# Side-chain replacements in a minibinder against an ANTAR domain-containing protein

The target is an ANTAR domain-containing protein from Phytoactinopolyspora.

Target sequence: MHHSLSVELAALARELHSDLDVTQTLQAILQHAPTITGCDHASVILGDGQPYEVTSATDRQAERADRFQLEIGEGPSVTAMTARLPVVVADIPGETRWSRWTTEAAQLGLQGAVSLRLGTHRSSLGALSLYSSHTDWVQHDQIDSARLCARLASVAVASTQRISALRRAVDDRTVVGQAQGILQERHGIDTEKAFTVLTAYARRRRIDVSDAAEEIISGRGHADA

Starting binder sequence: MSFEDLLKKDGKLTVEDMFEILKENVKNKQQGLIIFMYAYSKSKKQGTDSEEIEEMLEYVLDL

All structures and outcomes described here are computed predictions, and none has been confirmed by experiment.

## 1. N25L and Q31R

The first variant combines N25L and Q31R. Both original residues touch target L16, and binder Q31 also hydrogen-bonds to its backbone and contacts target L20. The variant comes out behind in the prediction, so the starting design remains the parent sequence. The model cannot place this binder reliably, which leaves the cause open.

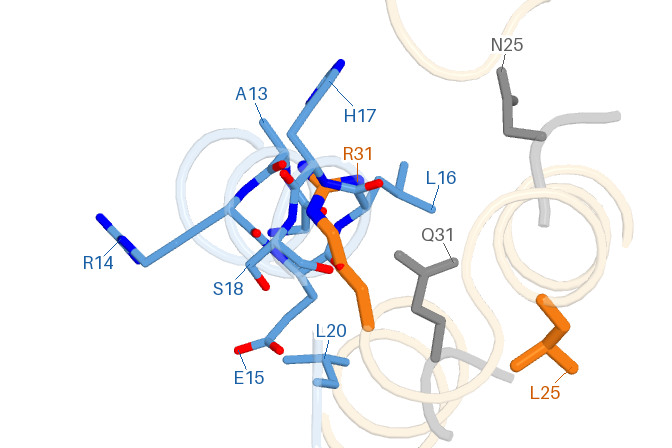
N25L and Q31R overlaid on the parent's pose near target L16 and L20, with old side chains gray, new ones orange and target residues blue. Throughout, dashed lines are the polar contacts of just the one model drawn; the discussion ignores those that don't recur across predictions.

## 2. F3L and L33I

F3L removes a ring lying against target L9, A13 and L16, while L33I alters a helix 3 residue touching target T25, L152 and A156. Together they are expected to help greatly, and the variant becomes the parent sequence. Binder L3 makes no lasting contact, whereas I33 keeps its partners and adds target I29. Isoleucine's branching may fit this largely hydrophobic patch better, although neither replacement is tested alone.

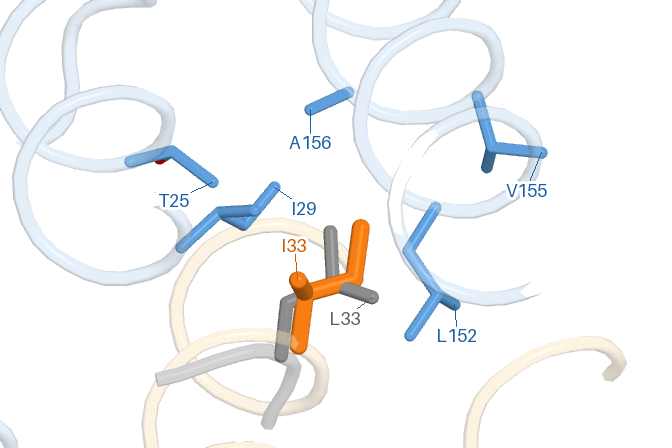
L33I among target T25, I29, L152 and A156.

## 3. G11E and M37F

Here G11E changes a glycine with no stable contact, and M37F a methionine resting on target I29, H32 and I36. The prediction is about level, and the parent stays. Binder E11 grazes target L5, and F37 additionally reaches target C149 and L152. Methionine may already cover this surface adequately.

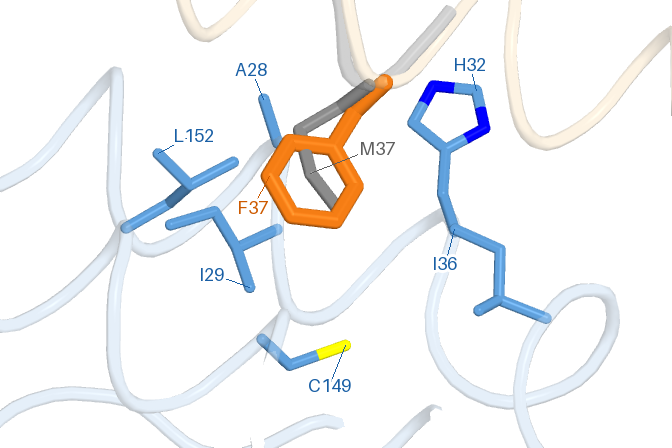
M37F beside target I29, H32, I36, C149 and L152.

## 4. N28D and K44M

N28D alters a loop residue without a steady partner, and K44M a lysine lying against target I36. By the model, this variant is far less likely to bind, and it is dropped. Binder D28 remains unengaged, M44 only brushes target T35 and I36, and binder Q30 and Q31 lose target L20. Poorer packing or the more negative net charge could be responsible.

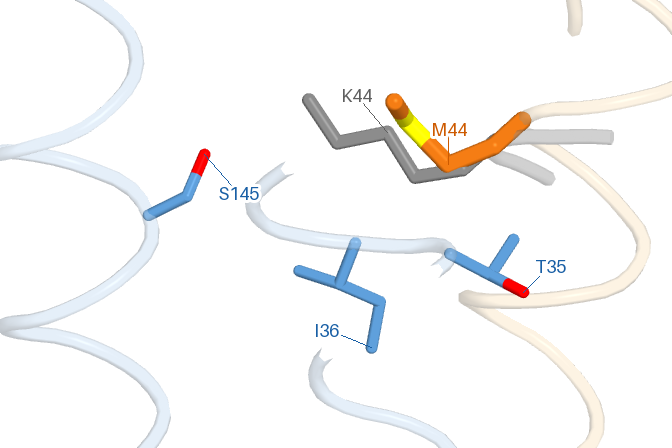
K44M near target T35 and I36.

## 5. L7F and F36L

Binder L7 touches target L9, and binder F36 covers target L148 and L152. Replacing them by L7F and F36L makes little predicted difference, so the parent is kept. The binder shifts, with its F7 meeting target H3 and V7 and its L36 retaining only target L152. New contacts along binder helix 1 may offset those lost.

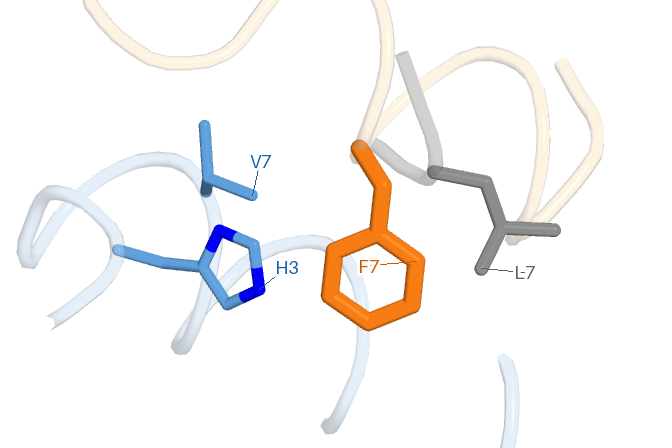
L7F near target H3 and V7, with the parent overlaid on the new pose.

## 6. K29P and Q31E

K29P replaces a lysine on target V155, and Q31E a glutamine that touches target L20 and bonds to the backbone of target L16. The pair is expected to hurt and is not retained. Binder P29 meets target S159, while E31 touches both leucines without the hydrogen bond. A charge beside leucines may be unfavorable, or proline may disturb the start of helix 3.

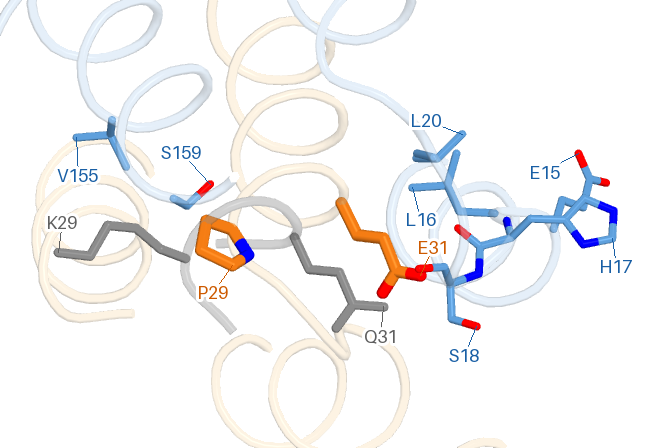
K29P and Q31E with target L16, L20, V155 and S159.

## 7. S41R

The single replacement S41R changes a serine that hydrogen-bonds to target H32 and also touches target T35. The variant falls far behind in the prediction and is discarded. No dependable pose emerges, but arginine is plausibly too large for a site where serine sits so close to the target.

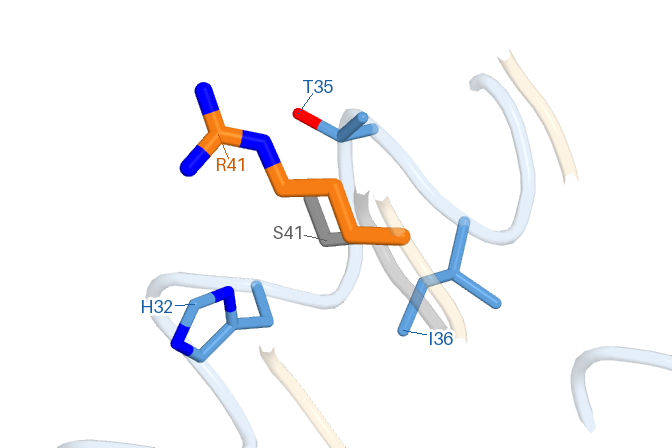
S41R near target H32, T35 and I36.

## 8. D10I and E24D

D10I and E24D change two acidic residues, neither in steady contact with the target. The result is more likely to bind, by the model, and becomes the parent sequence. Binder I10 grazes target L16 and D24 stays unengaged, while binder L6 leaves target L9 and gains E15 and L16. Helix 1 may settle more favorably, though the contributions of the two replacements cannot be separated.

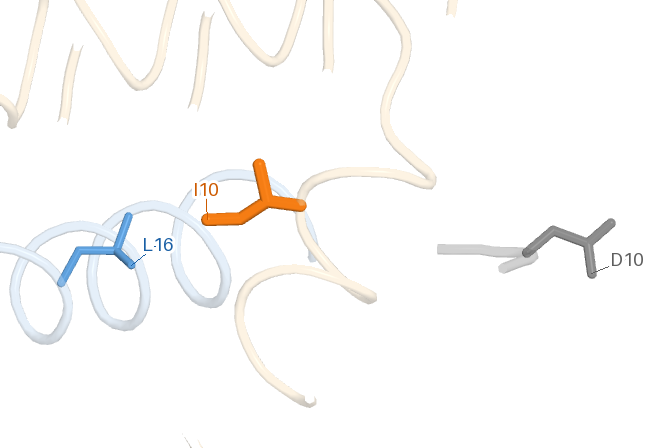
D10I near target L16, with the earlier binder overlaid on the new pose.

## 9. I21F

In helix 2, I21F enlarges a side chain that rests on target L9. It is expected to hurt severely, and isoleucine stays. The model finds no reliable arrangement for the complex, perhaps because a rigid ring does not fit between the helices.

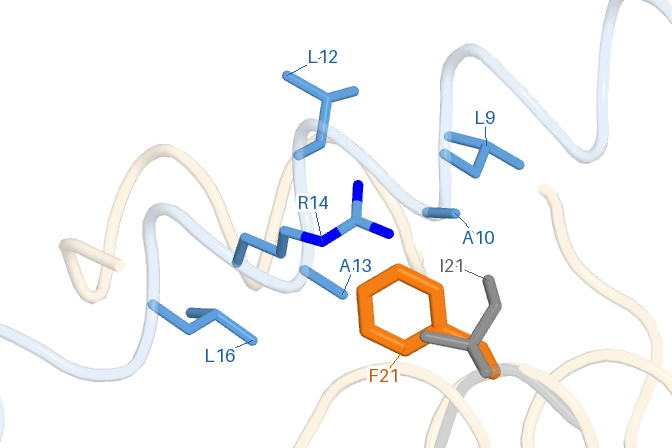
I21F overlaid on the parent's pose near target L9, L12 and A13.

## 10. L6D

L6D puts an acid in place of a leucine touching target L12, E15 and L16. This variant comes out behind in the prediction and is set aside. The binder shifts, and its D6 holds no steady contact. A carboxylate probably suits neither the target's leucines nor its negatively charged E15.

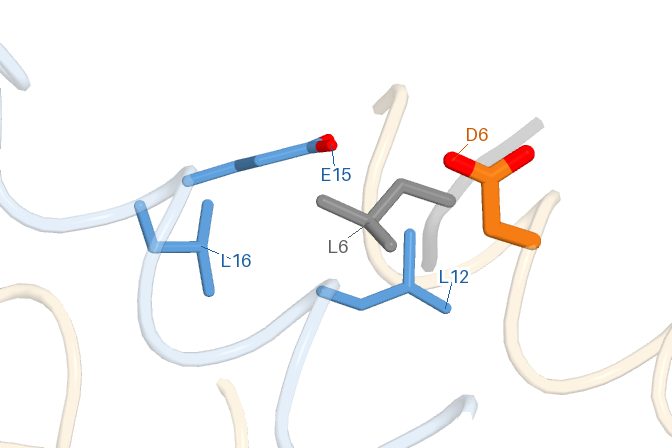
L6D with target L12, E15 and L16.

## 11. Q30A

Q30A removes an amide that hydrogen-bonds to target T25, T160 and the backbone of A156. Predicted binding is essentially unchanged, and the parent stands. Binder A30 touches target D21 and bonds to target T25 through its own backbone. The glutamine's bonds may bring little net gain, since polar groups must give up water to form them.

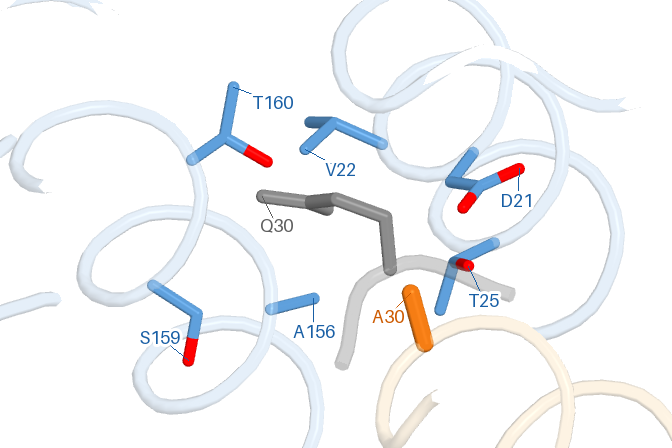
Q30A among target D21, T25, A156 and T160.

## 12. I33L and I34L

I33L and I34L exchange neighboring isoleucines for their isomer. The first contacts target T25, I29, L152, V155 and A156, and the second target T25 and A28. The model makes this variant much less likely to bind, and both isoleucines are kept. Binder L33 loses target I29, and L34 only skims target Q24 and A28. As in variant 2, side-chain shape seems important, but position 33 again does not change alone.

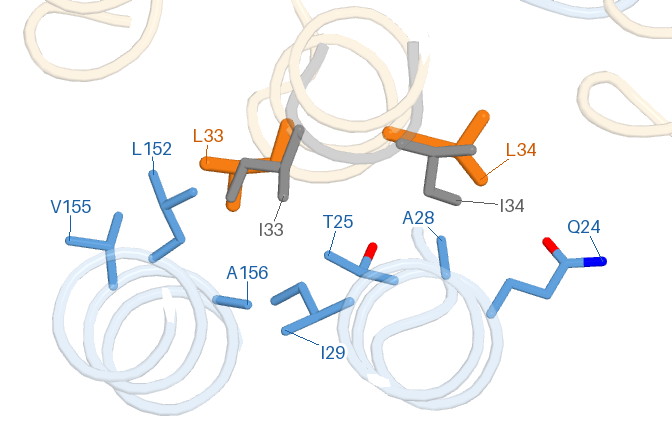
I33L and I34L against target T25, A28, I29 and L152.

## 13. L3E

In the current parent, binder L3 lies against target L20 and Q24. The replacement L3E is expected to hurt and is not carried forward. Binder E3 keeps only target L20, a nonpolar partner that probably compensates poorly for shielding a charge from water.

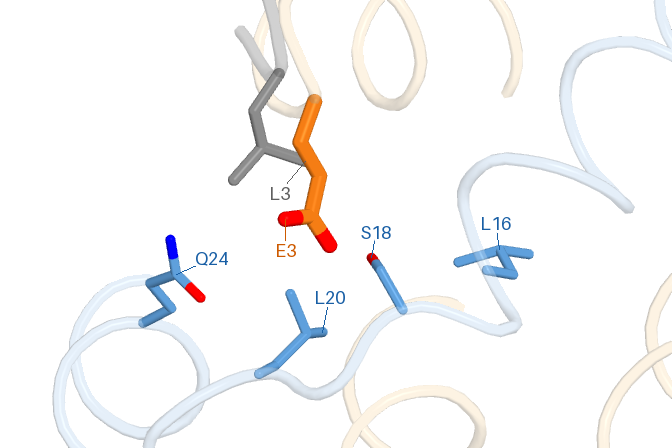
L3E near target L20 and Q24.

## 14. I35L

I35L moves the branch point of a side chain touching target L16. The prediction puts the variant behind, leaving the parent in place. Binder L35 has no lasting contact, which suggests that isoleucine's shape is better suited to reaching that leucine.

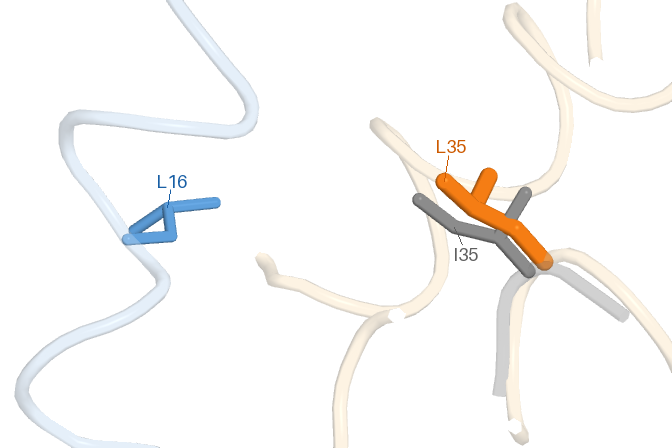
I35L beside target L16.

## 15. K29R and F36V

This variant pairs K29R, at the contact with target V155, with F36V, at the contact with target L148 and L152. It comes out far behind in the prediction and is dropped. Binder R29 lies close to target R162, and V36 scarcely reaches target L152. Charge repulsion, lost hydrophobic cover or both could explain the result.

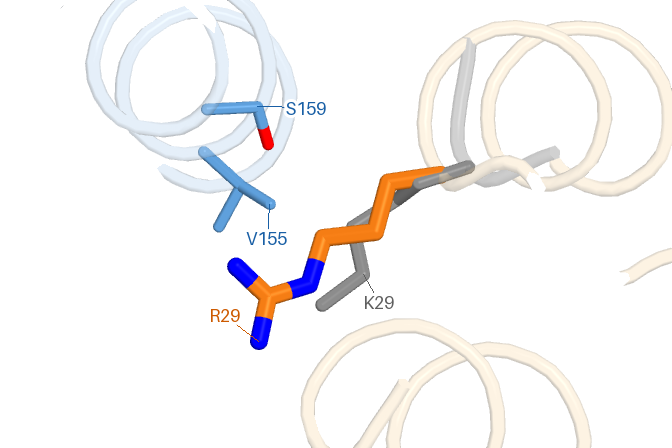
K29R near target V155 and S159.

## 16. L6A and M37F

L6A shortens the leucine on target L12, E15 and L16, and M37F replaces the methionine on target I29 and H32. By the model, binding is about as likely as before, and the parent is retained. Binder A6 keeps target E15, while F37 adds target I36, C149 and L152. Position 6 may tolerate alanine better than aspartate, unless the added ring masks a loss.

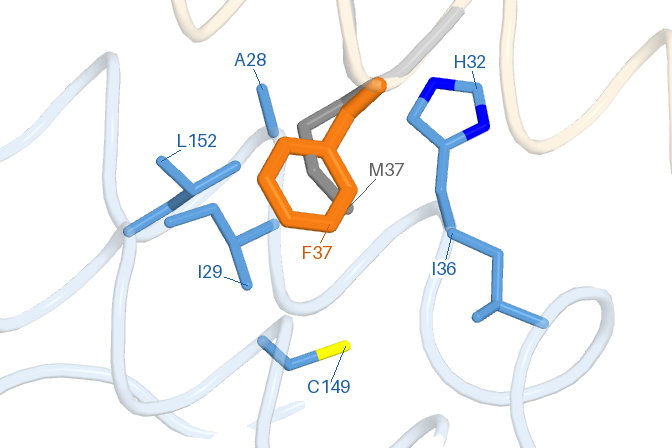
M37F among target I29, H32, I36, C149 and L152.

## 17. Q31A

Binder Q31 hydrogen-bonds to the backbone of target L16 and H17 and touches target L16 and L20. With Q31A, the variant comes out ahead in the prediction and becomes the parent sequence. Binder A31 retains just the packing against target L16. Alanine may fit more easily and stabilize helix 3, outweighing the lost bonds.

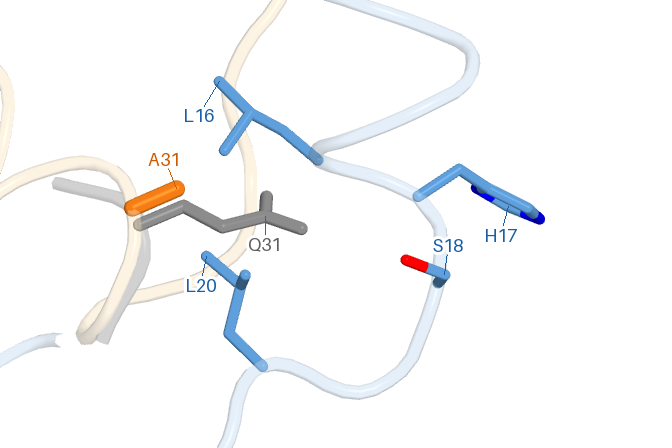
Q31A beside target L16, H17 and L20.

## 18. F36E and Y38A

F36E and Y38A remove two aromatic rings, the first from target L148 and L152 and the second from target H32. The combination is expected to hurt greatly and is not adopted. The complex cannot be modelled with confidence, so lost packing and a charge facing leucines are only possible explanations.

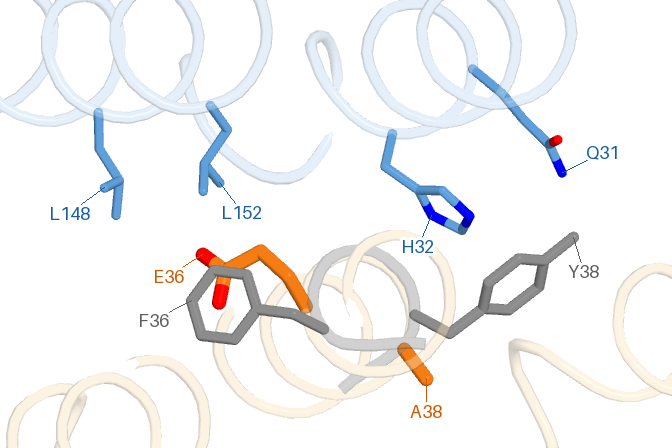
F36E and Y38A overlaid on the parent's pose near target H32, L148 and L152.

## What the target favors

The best design overall is variant 17, which carries F3L, D10I, E24D, Q31A and L33I. Its interface is confidently modelled, and it comes out far ahead of the starting design in the prediction.

Final binder sequence: MSLEDLLKKIGKLTVEDMFEILKDNVKNKQAGIIIFMYAYSKSKKQGTDSEEIEEMLEYVLDL

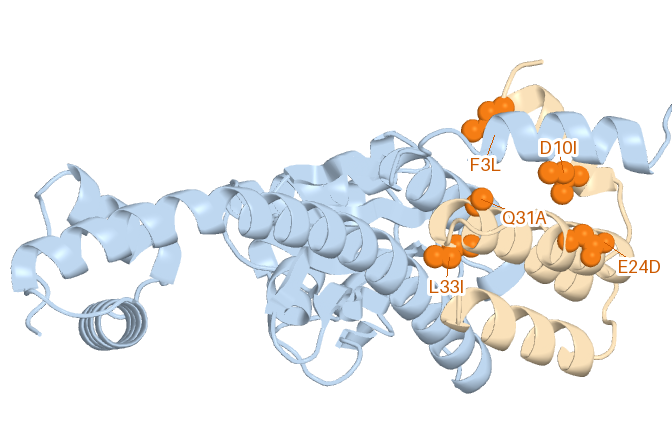
The final complex, with the target pale blue, the binder pale orange and side chains that differ from the start as orange spheres.

Binder helix 3 carries most of the interface. The predictions favor isoleucine at positions 33 and 34, against target T25, A28, I29 and L152, and also at position 35. They favor small residues at two sites: alanine at 31 beside target L16, and serine at 41, bonded to target H32. Position 36 appears to want a sizeable hydrophobic group facing target L152, although it never changes alone. Position 37 seems to accept methionine or phenylalanine, and position 30 accepts glutamine or alanine.

Outside that helix, the predictions favor nonpolar residues at binder positions 3 and 6 and isoleucine at 21. They disfavor acids at 3 and 6, phenylalanine at 21, leucine at 35 and arginine at 41. With less certainty, because the evidence comes from paired replacements, they also argue against a charge at 31 and against replacing the lysines at 29 and 44.